# Mutating a helical minibinder against a HicB-like antitoxin domain

An exposed phenylalanine on a β-strand lay at the center of the binding site on the target, a HicB-like antitoxin domain-containing protein from Pseudomonadota. Acidic side chains and a partly hydrophobic helix bordered it. The starting design was a minibinder of 68 residues, with three helices reaching this surface.

Target sequence: MYFKVNDQSVTGMSEGNQRTCNLKYDGDKQLRELTMIYPIFIFKTVEGFDGYFPDIDGCFFAGNTFADISKNAEEAFAVHIEALMNEGFPLPSPPKDPHRYIDDPRLKEEGGILGFVEIDPAKYESKAVKFNLTMSQNLLTAIDKFIATNRGYKNRSQFLAELAREKIIS

Starting binder sequence: MDEREKKLRKRIFTPVLKKYINEYIKGEISKKEAENYFESMLSAMKRKSKEYAELYEELLEEFLKKLQ

The predicted pose of the binder on its target:
């Protein structure tokens, strides 16, 4: 049994909706207006439902009723992706061949249901804002040297953003 | 899973956990509804990975201590 979760923020926005069904391949990134489809695995529990995105490591969801699952999966996706992107990771690509999940042993062995979520990738494109700041040259040089020797950081922007997040959250 | 990865994954799990804890604190869901959510999330993580389930339990314990 297949279950589709609709992204309500996308429906009815554009006359270009003919692009929502397929990603046209021609090597041109200009076709990014098409929706992205992420499979979800859904399982019945004693008190409700649980599940996860097989292609998004660590993205889990749960709900009390089957009707809640579509909303909860979309909410879990949004919260998870925001957290990933705040840590400097890109939006994970959807699977190339999602039909292979039909026979996935994780579904068959536990009696799971294959569903999916439609995502508008434009909602998760770069939200970076360029701004200017002033910093002593000696400090900036020290930051660059630290980043060059520390595999946890790839650039100044990631370094500063992580430090700011840690201070705000702590 | 090393300590850096554990810390990262806890930060990623935190917003979802906070959402449901905050709803319970505000009275928007009952204690039973919150417990059912946490049990279902734990079940989902156990399906995927024992390591995720262990991290989730650690994170939940940390949050419960903060509520006391």
């Amino acid at each position: 049994m297949y279950f589709k979760v609709n992204d309500q923020s996308v429906t009815g926005m554009s006359e270009g909706n003919q692009r929502t069904c397929n990603l046209k391949y021609d090597g041109d990134k200009q076709l990014r207006e098409l929706t992205m489809i992420y499979p979800i695995f859904i399982f019945k529990t004693v008190e409700g439902f649980d599940g996860y995105f097989p292609d998004i490591d660590g993205c889990f969801f749960a709900g009390n009723t089957f009707a809640d699952i579509s909303k909860n999966a979309e909410e879990a996706f949004a919260v998870h992706i925001e957290a990933l992107m705040n840590e400097g990771f890109p939006l994970p690509s959807p699977p190339k061949d999602p039909h292979r999940y039909i026979d996935d042993p994780r579904l068959k062995e536990e009696g799971g249901i294959l569903g999916f979520v439609e995502i508008d990738p434009a909602k998760y494109e770069s939200k970076a804002v360029k701004f200017n700041l002033t910093m002593s040259q000696n400090l900036l040089t020290a930051i660059d040297k630290f980043i060059a020797t520390n595999r946890g950081y790839k650039n100044r922007s990631q370094f500063l953003a992580e430090l700011a997040r840690e201070k705000i959250i702590s | 899973m090393d300590e850096r990865e554990k810390k990262l994954r806890k930060r990623i799990f935190t917003p979802v956990l906070k959402k449901y804890i905050n709803e319970y604190i505000k009275g928007e869901i009952s204690k039973k509804e919150a417990e059912n959510y946490f049990e279902s999330m734990l079940s989902a993580m156990k399906r995927k990975s024992k390591e995720y389930a262990e991290l989730y339990e650690e994170l939940l314990e940390e949050f419960l201590k903060k509520l006391q």

Binder residues Phe13, Met41, Ala44, Met45, Lys48 and Tyr52 surrounded that phenylalanine, target Phe60. All structures and effects on binding came from a predictive model, and none was measured. Each step mutated the best design so far, called the incumbent.

Step 1. S40G, in the binder's second helix, was predicted to be beneficial and was carried forward. Ser40 had only grazed target Phe49, Asp50 and Ala62, and glycine stayed near the last two. Binder Ala44 now met target Gly51, and binder Pro15 met target Ala83, suggesting that removing the side chain let the helices settle closer.

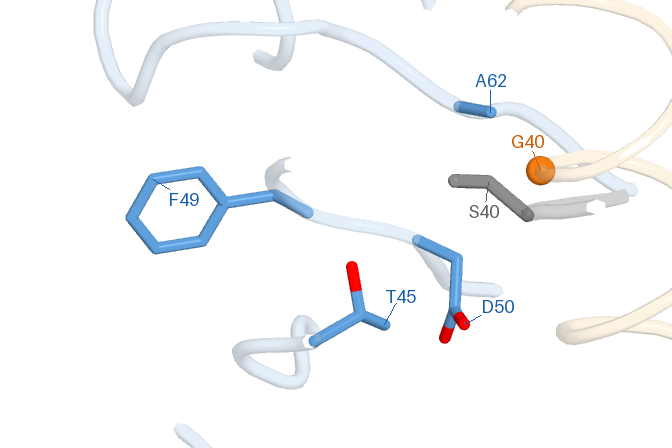
S40G beside target Thr45, Phe49, Asp50 and Ala62, with the old residue in gray, the new in orange and the target's in blue. Throughout, dashed lines are the polar contacts of just the one model drawn; some don't hold up in repeat predictions, and the text doesn't count them.

Step 2. With K19I, in the first helix, predicted affinity decreased sharply. Lys19 had formed a salt bridge with target Glu75, whereas isoleucine lay against target Val79. The hydrophobic contact apparently could not replace the charge pair.

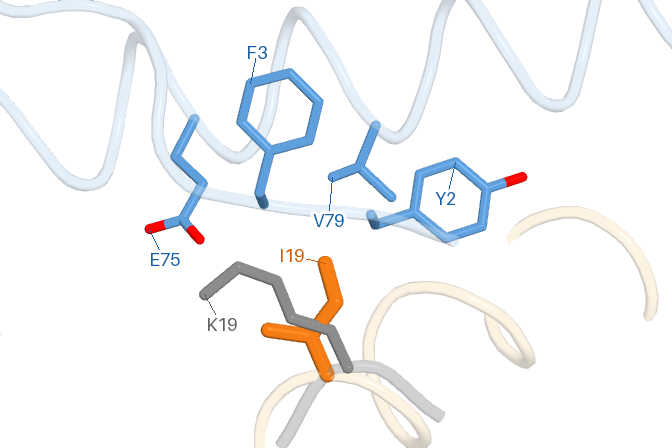
K19I with target residues including Glu75 and Val79.

Step 3. R47Y, in the second helix, made the modelled interaction much weaker. Arg47 had rested on target Phe43 and formed salt bridges with target Asp50 and Glu110. The mutant could not be placed reliably, plausibly because a rigid, neutral ring could not satisfy those carboxylates.

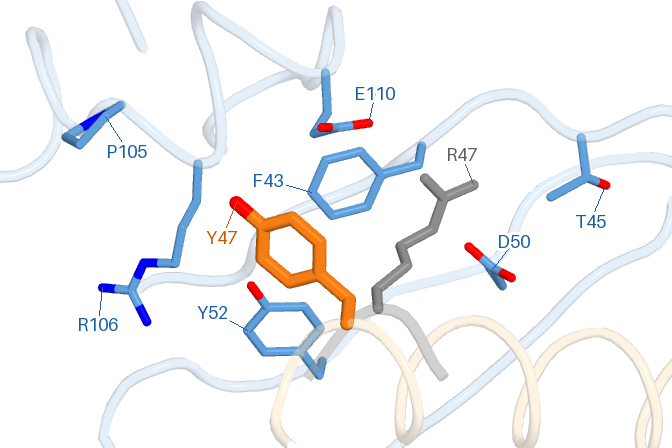
R47Y among target residues including Phe43, Asp50 and Glu110.

Step 4. Y20T/M45T/Y52N, which altered each helix, was predicted to bind worse. Thr20 lost the tyrosine's faint contact with target Asn72 and Glu75. Thr45 and Asn52 both stayed on target Phe60, but Asn52 gave up the hydrogen bond to target Asp57 and the packing against Asp57 and Gly58. That loss may have mattered, although no mutation was tested alone.

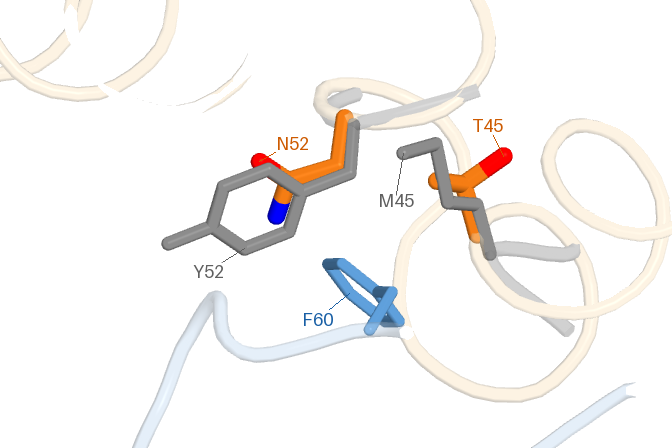
Y52N and M45T around target Phe60, with the old binder laid onto the new pose.

Step 5. R47M was predicted to be strongly deleterious. Methionine still reached target Phe43 and Glu110, but the salt bridges to Asp50 and Glu110 were gone. Length and flexibility thus seemed insufficient without a positive charge.

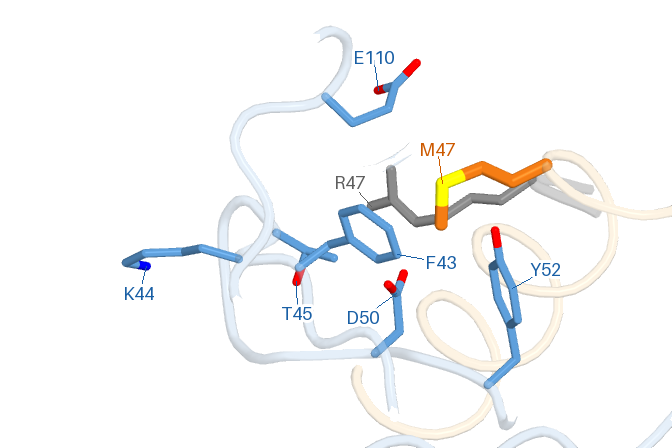
R47M with target Phe43, Asp50, Glu110 and their neighbors.

Step 6. R9K, in the first helix, was predicted to be neutral, and the incumbent kept its arginine. Either side chain formed a salt bridge with target Asp57, so the charge appeared to matter more than the group carrying it.

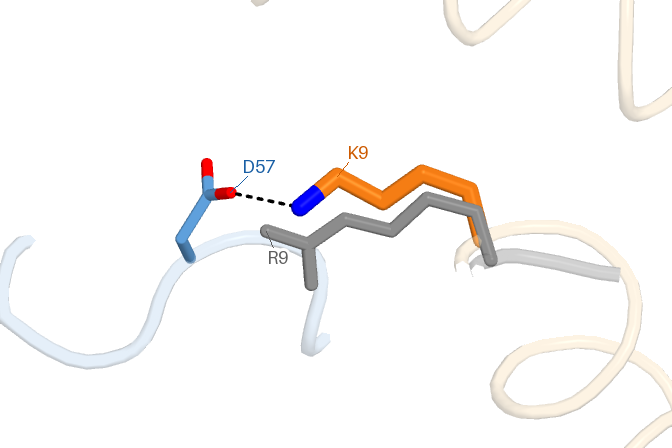
R9K opposite target Asp57.

Step 7. For V16I/Y20W/M45T, predicted affinity was much higher, and all three mutations joined S40G in the incumbent. On the first helix, the larger Ile16 kept valine's contact with target Val79 and extended to Glu75. Trp20, whose indole NH is a donor, formed a hydrogen bond to target Glu75, which tyrosine had only brushed. Thr45, like methionine, lay against target Phe60, and binder Phe13 gained contact with that ring. Binder Glu23 came near the like charge of Glu75, a possible cost. Better contact with the target helix was a reasonable explanation, but the individual contributions remained unresolved.

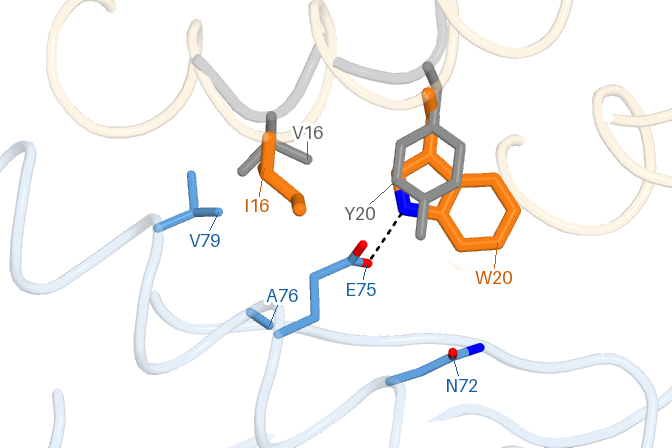
V16I and Y20W facing target Asn72, Glu75, Ala76 and Val79.

Step 8. The modelled interaction became far weaker with M41W, in the second helix. Met41 had covered target Phe60, Phe61 and Ala62. Tryptophan kept the two phenylalanines and added a hydrogen bond to the Phe60 backbone, but binder Tyr37 left target Ala62, and binder Ile16 and Trp20 lost their hold on target Glu75. The bulky ring probably displaced its neighbors.

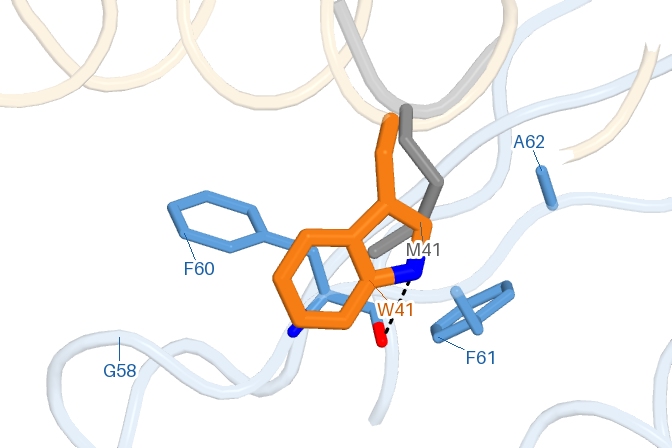
M41W beside target Gly58, Phe60, Phe61 and Ala62.

Step 9. A44L, also in the second helix, greatly decreased predicted affinity. The alanine methyl group had fitted against target Asp50 and Phe60, and with leucine no dependable binding arrangement emerged. The space was probably too small for a branched side chain.

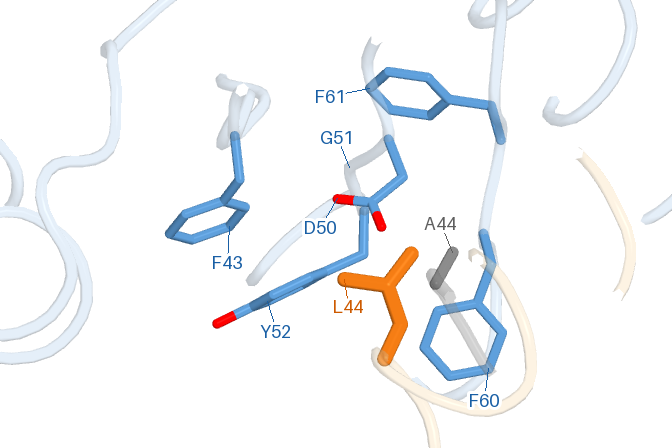
A44L among target residues including Asp50, Gly51 and Phe60.

Step 10. S43T/T45W/Y52K, spanning the second and third helices, was predicted to bind far worse. In the incumbent, Ser43 and Tyr52 had hydrogen-bonded to target Asp50 and Asp57, respectively, while Thr45 and Tyr52 touched target Phe60. The mutant's position on the target was uncertain, so its contacts could not show which mutation did the harm.

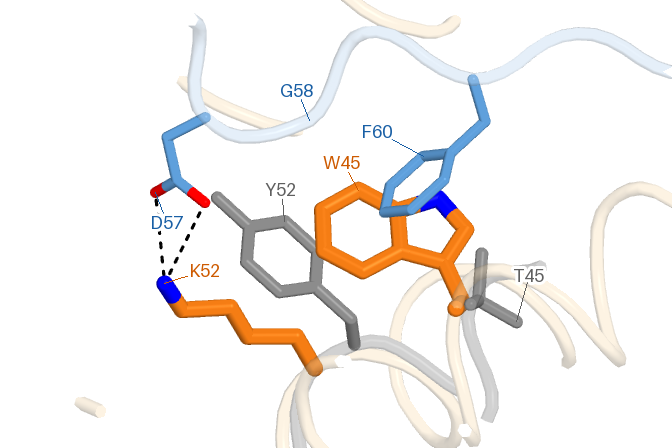
Y52K and T45W near target Asp57, Gly58 and Phe60.

Step 11. Predicted affinity was much lower for R4V/N36Y/A44N, in the first and second helices. No trustworthy complex was obtained. Arg4 had merely skirted target Ile169 and Ser170, as Asn36 had target Glu47 and Asn64. Crowding at the closely packed position 44 was the likeliest cause, in keeping with step 9, though it was not isolated here.

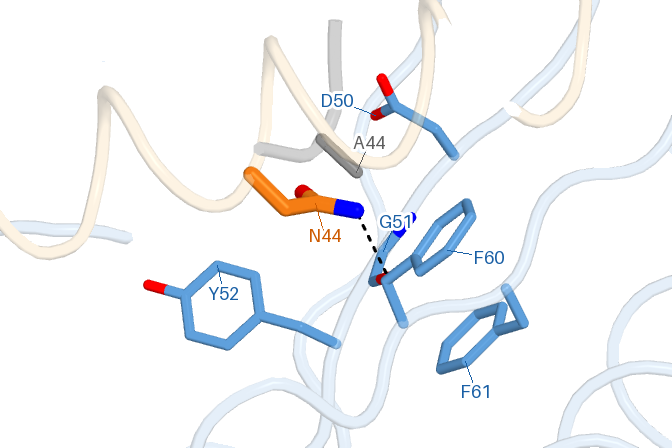
A44N with target Asp50, Phe60 and nearby residues.

Step 12. F13H, in the first helix, was predicted to be highly deleterious. Histidine still touched target Phe60, yet the contacts of binder Ile16 and Trp20 with target Glu75 disappeared. The smaller, more polar ring may have seated the helix less well.

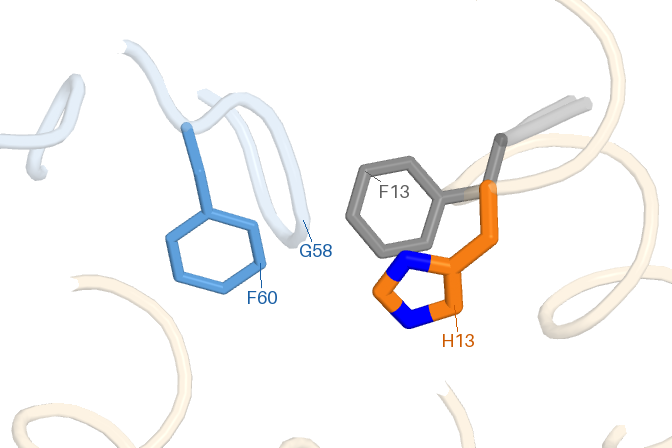
F13H next to target Gly58 and Phe60.

Step 13. With R47V, the modelled interaction was far weaker. Valine offered neither the reach toward target Phe43 nor the charge for target Asp50 and Glu110, and the binder found no well-defined placement. Loss of charge was common to every replacement tried for Arg47.

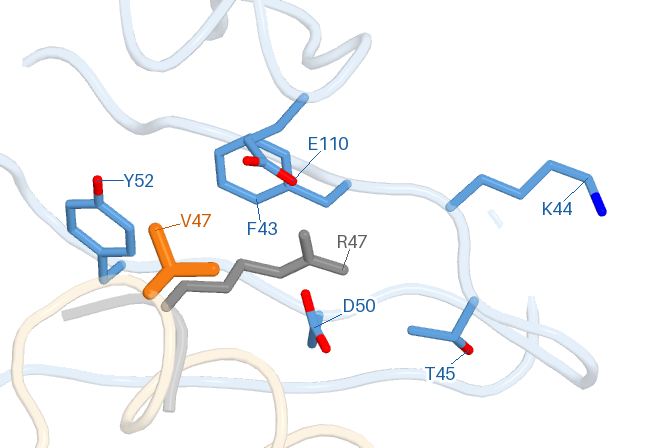
R47V near target residues including Phe43, Asp50 and Glu110.

Step 14. E33D/A44K/Y52Q, in the second and third helices, brought a large decrease in predicted affinity. Glu33 had scarcely reached target Asn64, whereas binder Ala44 and Tyr52 had both lain against target Phe60. The new complex was too uncertain to interpret. An oversized residue at position 44 and loss of the tyrosine ring were both plausible causes.

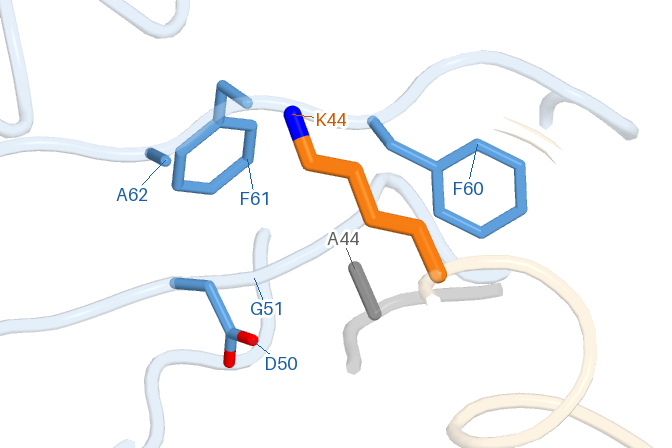
A44K beside target Asp50, Gly51, Phe60, Phe61 and Ala62.

Step 15. M41L increased predicted affinity and entered the incumbent. Leucine kept methionine's contacts with target Phe60 and Phe61 but not Ala62. Binder Arg47 gained a hydrogen bond to the backbone of target Lys44, and binder Tyr56 reached target Phe60. Unlike tryptophan, this compact hydrophobic residue seemed to let its neighbors fit more closely.

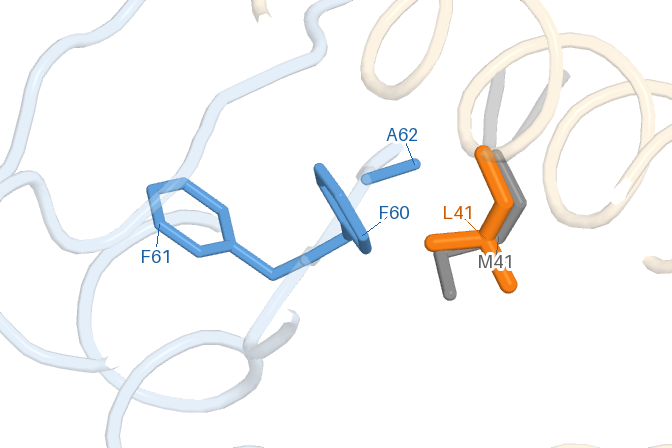
M41L with target Phe60, Phe61 and Ala62.

Step 16. Y37A, in the second helix, was predicted to bind worse. Tyr37 had leaned on target Ala62, which alanine hardly reached, and binder Ile16 and Trp20 lost their contacts with target Glu75. Binder Glu33 now met target Asn64, and binder Lys48 formed a salt bridge with target Asp57, but these gains apparently did not make up for the ring.

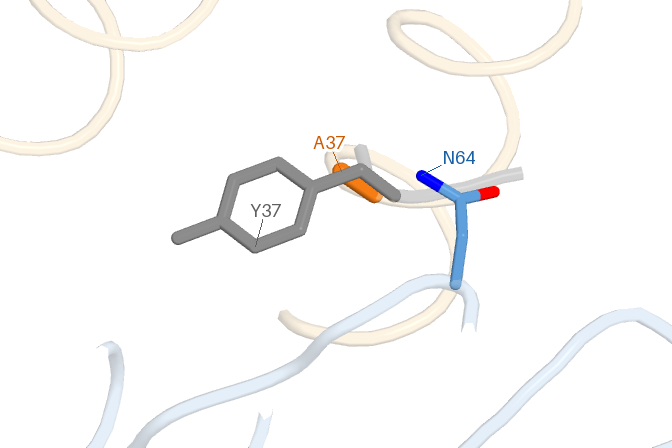
Y37A near target Asn64, with the old binder laid onto the new pose.

The best design was that of step 15, carrying V16I/Y20W/S40G/M41L/M45T. It was predicted to bind far better than the starting design, and its interface was modelled with confidence.

Final binder sequence: MDEREKKLRKRIFTPILKKWINEYIKGEISKKEAENYFEGLLSATKRKSKEYAELYEELLEEFLKKLQ

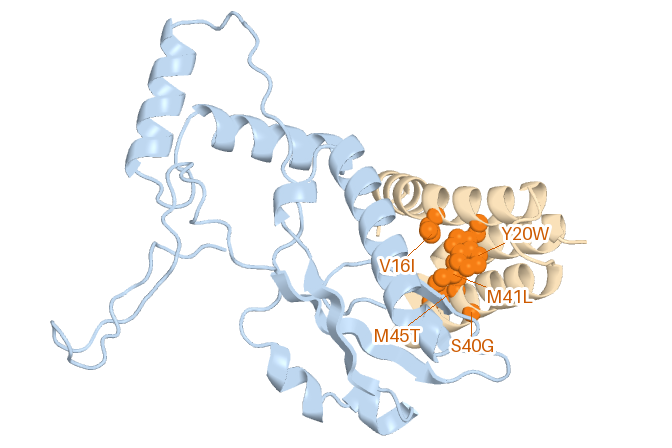
The final complex, with the target in pale blue, the binder in pale orange and the side chains that differ from the start as orange spheres.

The predictions favored a closely fitted, largely hydrophobic enclosure for target Phe60, with phenylalanine at binder position 13, leucine at 41 and alanine at 44. Binder Thr45, Lys48, Tyr52 and Tyr56 completed it, although none was tested singly. Nearby, the binder fared better with glycine than serine at 40, and with tyrosine than alanine at 37.

Around this core, the predictions favored partners for the target's acids: binder Arg47 for Asp50 and Glu110, binder Lys19 for Glu75, and either arginine or lysine at position 9 for Asp57. Binder Ile16 and Trp20, facing the target helix, were favored as a set with Thr45. The changes to avoid, by the same predictions, were removing the charge at 19 or 47, enlarging Ala44, putting a bulky ring at 41 and making the ring at 13 polar.